The target is Elongator complex protein 6 from Mesangiospermae.

Target sequence: MDNSRANLLEEAVGISKGGRVVVVEDCVETSGAFVLHHFLKRSLYPDTSDVVIFIAFAHPFSHYERILRKMGCNLTVHRKNHRFLFLDMLTLECPDRSVKETRQDGLFALYGEIEKAVEIYSSLEGSRTITIMIDDISLIEVAANGSSNHVLDFLHYCYTLKAKYGCSFVTLNHEDIYSSANMLPLILQPEYLADVIIKAEPLATGLASDVHGQLTVLNKGSVCDLGGSSSKVCNFHFRVKENIVDYFYPGTQT

Starting nanobody, numbered sequentially along the chain: QVQLQESGGGLVQAGGSLRLSCAASGTIPDLNLTGWYRQAPGKEREFVAAISSYGFTFYADSVKGRFTISRDNAKNTVYLQMNSLKPEDTAVYYCAVVDFGSSGTAVDVYWGQGTQVTVSS

All structures and outcomes here are computed predictions, untested by experiment.

The first step combined Asn32Lys, Leu33Gln, Ser52Leu and Val109Asp in the nanobody. Asn32 had a backbone hydrogen bond to target His82, and Leu33 lay against His82 and Leu124. Ser52 grazed target Lys80 and His82, as Val109 did Lys116 and Ile120. Basically, the set pushed predicted binding sharply downward. No reliable pose emerged, so no single substitution could be blamed, and the starting design remained the incumbent.

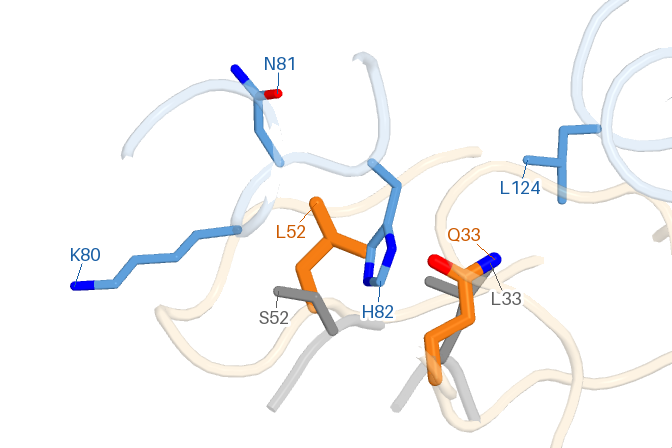
Ser52Leu and Leu33Gln overlaid on the earlier pose near Lys80, His82 and Leu124, with old side chains gray, new ones orange and target residues blue. The close-ups each come from a single predicted structure, whose polar contacts are dashed; the description keeps to bonds found in a majority of the models.

Next came Ala106Arg in CDR3, where the alanine rested against target Glu113. In silico, affinity improved, and this variant became the incumbent. The arginine kept that contact, although Asn32 lost its bond to target His82. No salt bridge appeared, but a positive charge beside a glutamate was plausibly favorable.

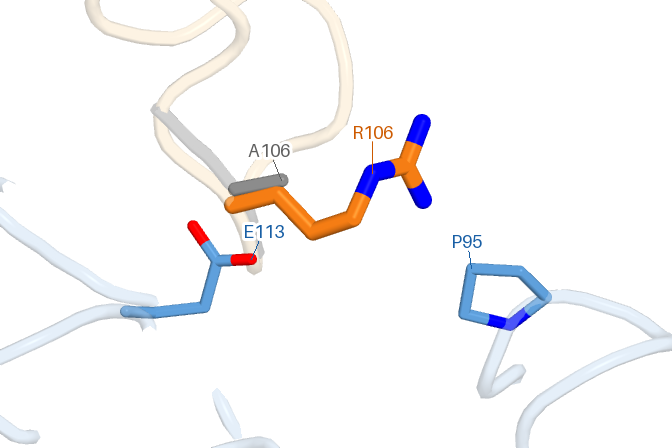
Ala106Arg with target Pro95 and Glu113.

The third step paired Ser52Asn with Val107Phe. Ser52 sat at the edge of target Lys80 and His82, while Val107 packed against Leu85 and Lys116 and hydrogen-bonded through its backbone to Glu113 and Lys116. Where both substitutions were made, predicted affinity fell steeply. The variant could not be placed with confidence and was dropped. Both side chains had grown, so crowding at either site was possible.

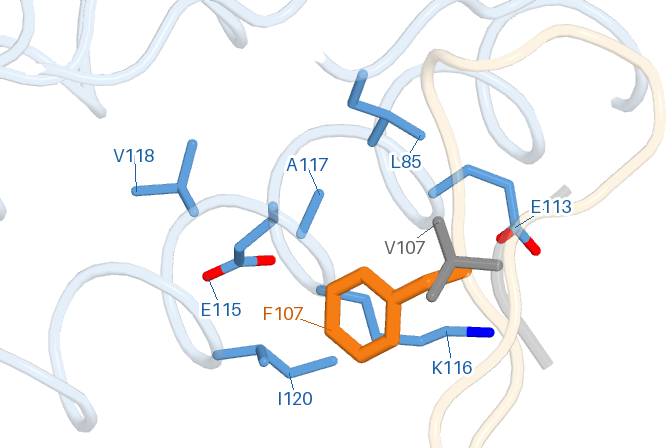
Val107Phe overlaid on the earlier pose among target Leu85, Glu113, Lys116, Ala117 and Ile120.

Thr105Ser then removed a methyl group from a CDR3 residue touching target Met89. Its predicted affinity was probably indistinguishable from the incumbent's, and it was not kept. Serine still reached Met89, suggesting that the methyl contributed little.

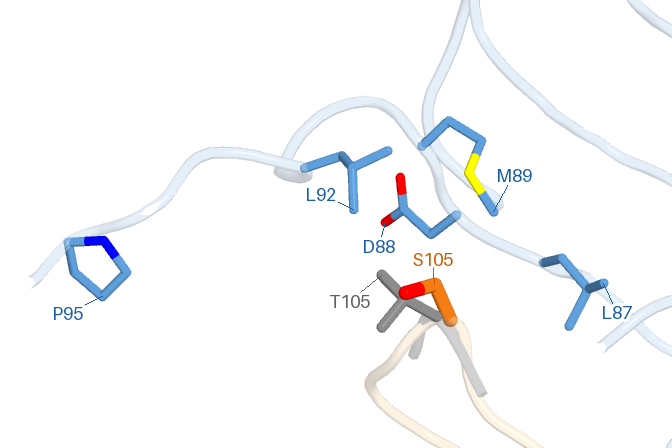
Thr105Ser near target Leu87, Asp88, Met89 and Leu92.

The fifth step made Phe58Leu, Tyr59Arg, Phe100Tyr and Gly104Pro. In CDR2, Phe58 lay on target Leu124 and Tyr59 had no steady partner. In CDR3, Phe100 nestled against target His82, Leu85 and Tyr121, and Gly104 shared a backbone-to-backbone hydrogen bond with Asp88. Basically, the combination drove modelled binding far downward, leaving no trustworthy pose and the incumbent unchanged. Proline restricts the backbone and lacks an amide hydrogen, which could have upset the Asp88 pairing, but it was not tested alone.

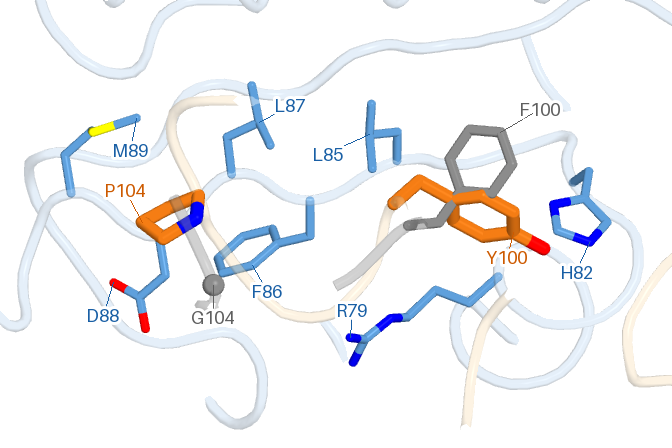
Phe100Tyr and Gly104Pro overlaid on the earlier pose near target His82, Leu85, Phe86 and Asp88.

Ser52Val and Gly104Arg followed, replacing the serine that brushed target Lys80 and His82 and the glycine bonded to Asp88. In silico, affinity declined greatly relative to the incumbent, which stayed. Again there was no dependable pose. Such a close approach of backbones may have needed glycine's small size, though the valine could equally have been responsible.

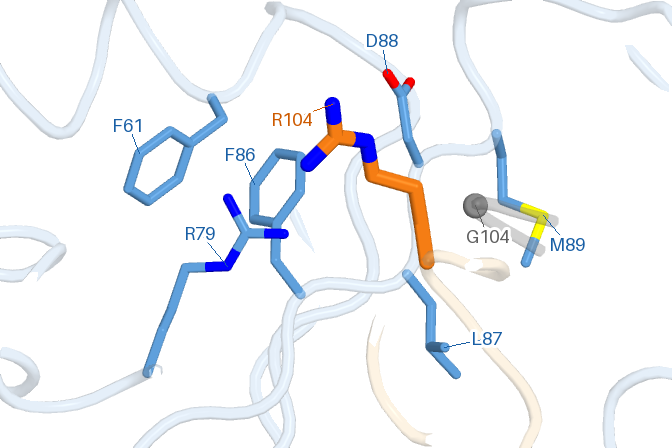
Gly104Arg overlaid on the earlier pose near target Arg79, Phe86, Leu87 and Asp88.

The seventh step joined Phe56Val with Val107Ile. Phe56 leaned on target Asn81, and Val107 held its contacts with Leu85, Glu113 and Lys116. With these substitutions, predicted affinity climbed, and both were carried forward. Val56 still touched target Asn81, while Ile107 kept the valine's interactions and also reached Ala117. Asn32 regained its bond to target His82. The extra carbon may have filled space against the target helix, although Phe56Val could have shared the credit.

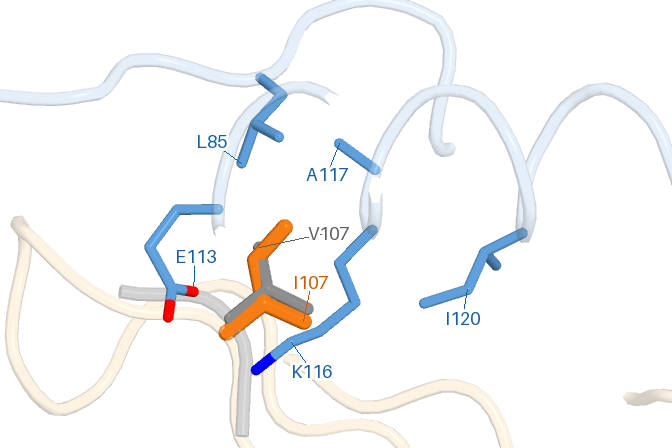
Val107Ile against target Leu85, Glu113, Lys116, Ala117 and Ile120.

Then came Ser52Thr, Tyr54Asn, Thr105Ser and Ile107Trp. Ser52 skirted target Lys80 and His82, Tyr54 rested on Lys80, and Thr105 now only grazed Leu87, Asp88, Thr91 and Glu113. Ile107 occupied the site formed by target Leu85, Glu113, Lys116 and Ala117. The prediction flagged this set as probably much looser than the incumbent, and it was discarded without a credible pose. Tryptophan's bulk was one suspect and the branching at position 52 another; Thr105Ser had been harmless alone.

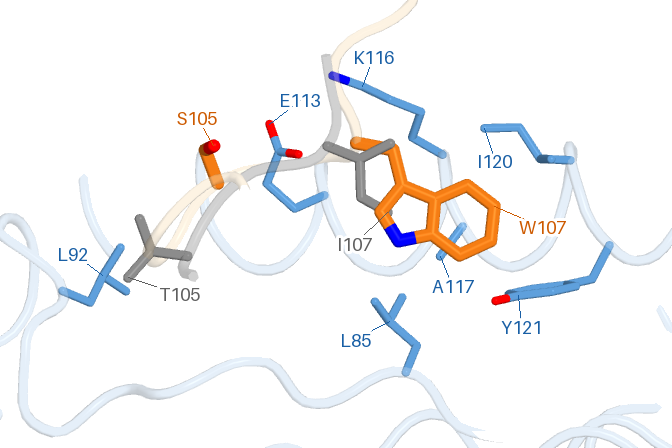
Ile107Trp and Thr105Ser overlaid on the earlier pose near target Leu85, Leu92, Glu113, Lys116 and Ile120.

The ninth step made Tyr54Phe, Gly104Thr, Thr105Leu and Ile107Val. The old residues had, respectively, touched target Lys80, bonded to Asp88, brushed the stretch around Asp88, and packed against Leu85, Lys116 and Ala117. Basically, these sent computed binding a long way down, with no convincing pose, and none was retained. Valine had already been accommodated at 107 and Tyr54Phe was conservative, so suspicion fell mainly on the added bulk at 104 and 105.

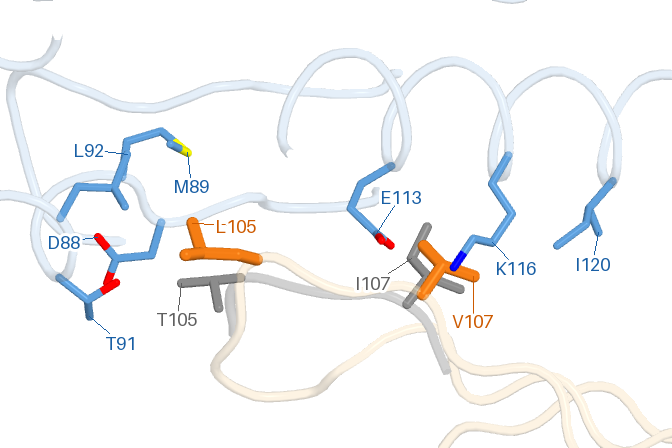
Ile107Val and Thr105Leu near target Asp88, Met89, Glu113, Lys116 and Ile120.

Ser53Glu, Tyr54Asp, Thr105Ser and Val109Ile came next. Ser53 had no steady contact and Tyr54 lay on target Lys80. Thr105 lightly touched the target around Asp88, as Val109 did at Lys116 and Ile120. In silico, affinity rose above the incumbent's, and the whole set was adopted. Ile109 now packed against target Lys116, while Ser105 remained peripheral. Glu53 grazed target Lys80 and His82, and Asp54 grazed Lys80 and Asn81. Tyr37 lost its hydrogen bond to target Ser123, and Val56 its contact with Asn81. Negative charge near the lysine and fuller packing at 109 were both plausible contributors, but neither was isolated.

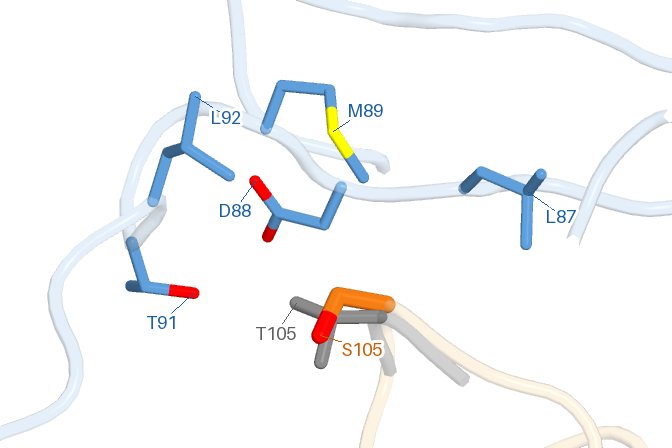
Thr105Ser beside target Leu87, Asp88, Met89 and Thr91.

The eleventh step was Ile107Phe alone, replacing the isoleucine seated against target Leu85, Lys116 and Ala117. Where this substitution was made, predicted affinity dropped heavily, so isoleucine stayed. The ring kept the packing and backbone bonds and even reached target Ile120, as did the nanobody's Val98. However, Phe100 came away from target Leu85, and Leu33 from His82. An aromatic here seemed to displace other parts of the interface, consistent with the earlier phenylalanine and tryptophan variants.

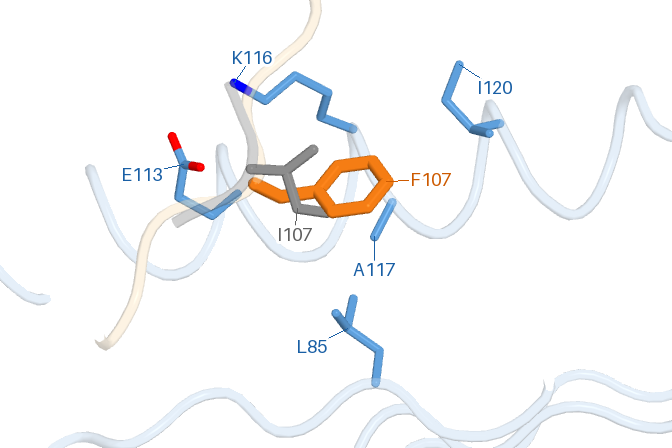
Ile107Phe among target Leu85, Glu113, Lys116, Ala117 and Ile120.

Pro29Ser altered a CDR1 residue with no steady target contact. The model flagged it as probably tighter, and it became the incumbent. The serine had no steady partner either, but neighboring Asp30 formed a salt bridge with target Lys80. In the framework, Tyr37 recovered its bond to target Ser123, and Asp61 gained a backbone hydrogen bond to Glu125. Removing the proline's constraint may have let the loop settle differently.

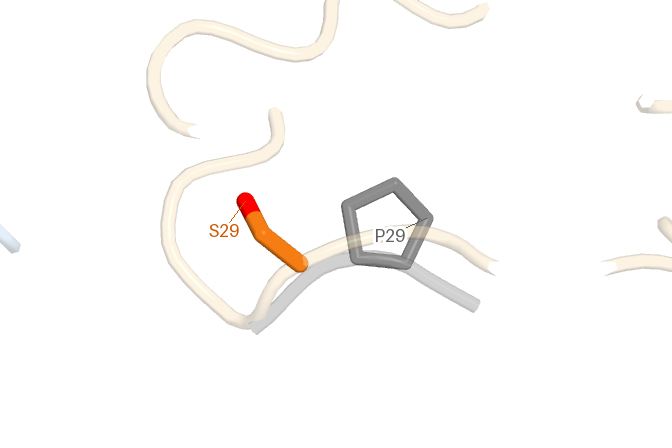
Pro29Ser, with no target residue close enough to be drawn.

The thirteenth step, Leu31Asn, replaced a leucine lying against target Arg79 and Lys80. Basically, it nudged nothing in its favor and pushed predicted binding downward, so it was rejected. Asparagine only brushed target Arg79 and His82, and Gly104 lost its backbone bond to Asp88. The leucine had probably covered the aliphatic stems of the basic side chains, which a small polar amide would do poorly.

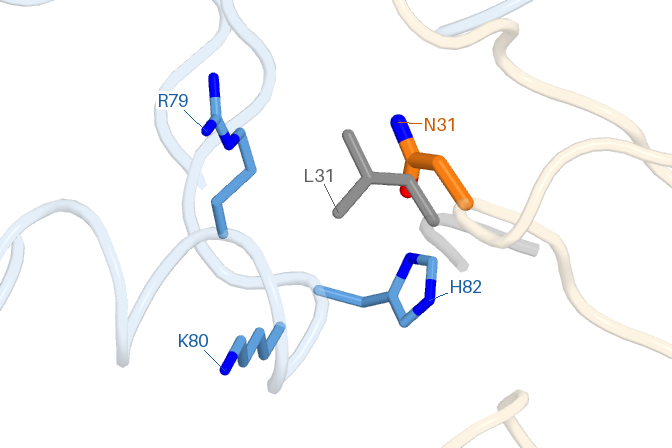
Leu31Asn beside target Arg79, Lys80 and His82.

Ser52Leu was then tried by itself, at the serine that grazed target Lys80 and His82. In silico, affinity sank far below the incumbent's, and serine was retained. The leucine pressed against target His82, which also gained a hydrogen bond from Glu53. But Asn32 and Leu33 lost their hold on that histidine, and the Asp30 salt bridge broke. The larger side chain apparently competed with CDR1 for space, which would fit the poor showing of every variant that enlarged position 52.

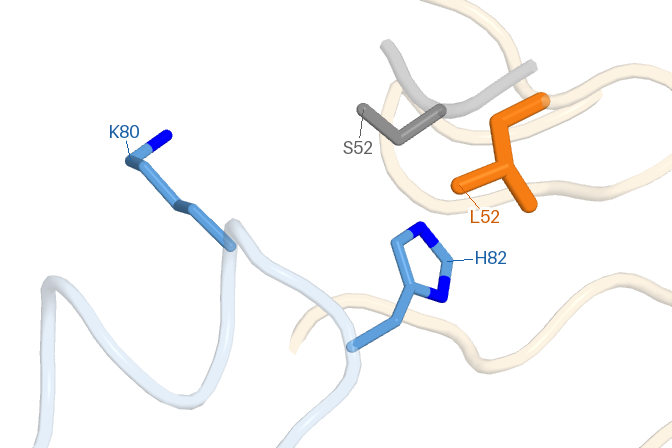
Ser52Leu beside target Lys80 and His82.

The fifteenth step combined Leu33Glu and Tyr59Phe. Leu33 packed against target His82 and Leu124, and Tyr59 just reached Glu125. With both made, modelled affinity slid a long way, and the incumbent stood. The pose shifted, with Glu33 close to the like charge of target Glu125 and Phe59 lacking a steady partner. New contacts included Phe47 on target Glu125 and a Ser103 backbone bond to Arg79, but Asp30, Leu31 and Asn32 lost their interactions with Lys80, Arg79 and His82, respectively. Repulsion or lost hydrophobic packing could have explained this.

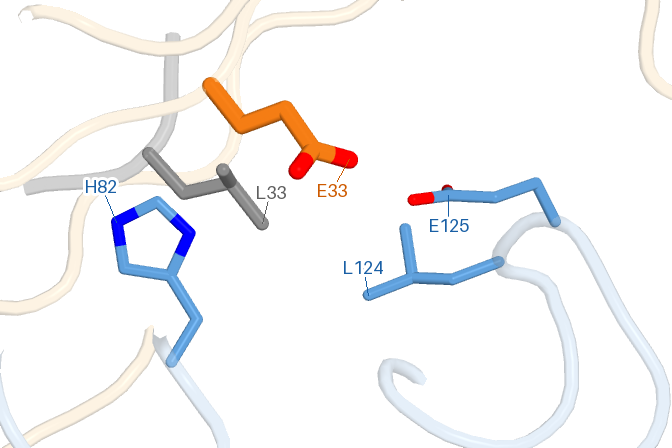
Leu33Glu near target His82, Leu124 and Glu125.

Leu33Lys put the opposite charge in place of the same leucine on target His82 and Leu124. The prediction marked it as probably far looser than the incumbent, and it was set aside. The lysine did form a salt bridge with target Glu125, but the pose shifted again and the same CDR1 interactions disappeared. Since neither charge was tolerated, nor the earlier set containing glutamine, the loss of leucine's hydrophobic packing was the likelier cause.

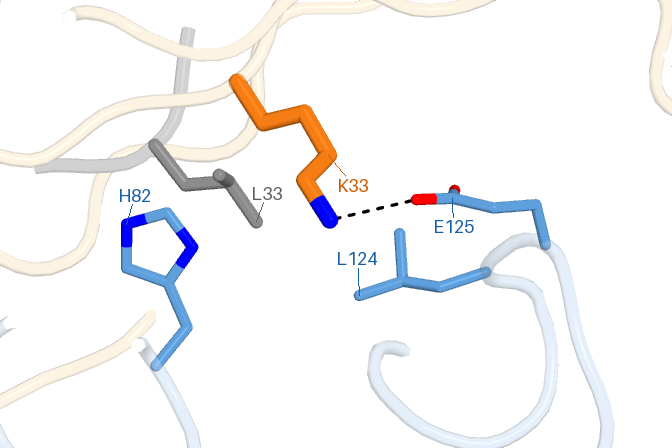
Leu33Lys near target His82, Leu124 and Glu125.

The best design was therefore the one reached with Pro29Ser, which also carried Ser53Glu, Tyr54Asp, Phe56Val, Thr105Ser, Ala106Arg, Val107Ile and Val109Ile. It was predicted to bind far better than the start, with a confidently modelled interface.

Final sequence: QVQLQESGGGLVQAGGSLRLSCAASGTISDLNLTGWYRQAPGKEREFVAAISEDGVTFYADSVKGRFTISRDNAKNTVYLQMNSLKPEDTAVYYCAVVDFGSSGSRIDIYWGQGTQVTVSS

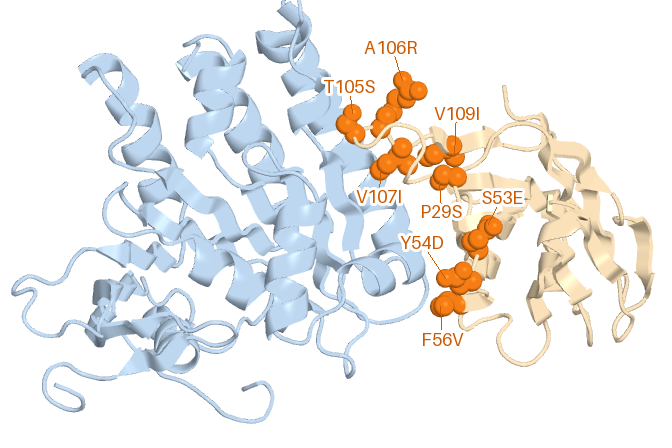
The final complex, with the target pale blue, the nanobody pale orange and side chains that differ from the start as orange spheres.

For this target, the predictions favored hydrophobic contacts framed by backbone hydrogen bonds. In CDR1, they favored Leu33 on target His82 and Leu124, and Leu31 on Arg79 and Lys80. Serine was preferred to proline at 29, perhaps freeing Asp30 to pair with target Lys80. In CDR3, they favored medium-sized aliphatic residues at 107 and 109 against the target helix bearing Lys116 and Ile120, and arginine at 106 beside Glu113. Every incumbent kept Phe100 against target His82 and Tyr121, and glycine at 104 by Asp88, though neither was varied alone. Serine or threonine served at 105, and acidic residues at 53 and 54 were compatible with the Lys80 patch. The predictions disfavored polar or charged replacements for Leu31 and Leu33, aromatics at 107, anything larger than serine at 52 and, less certainly, any side chain at 104. A new contact, even a salt bridge, did not pay when it cost CDR1 its hold around target His82.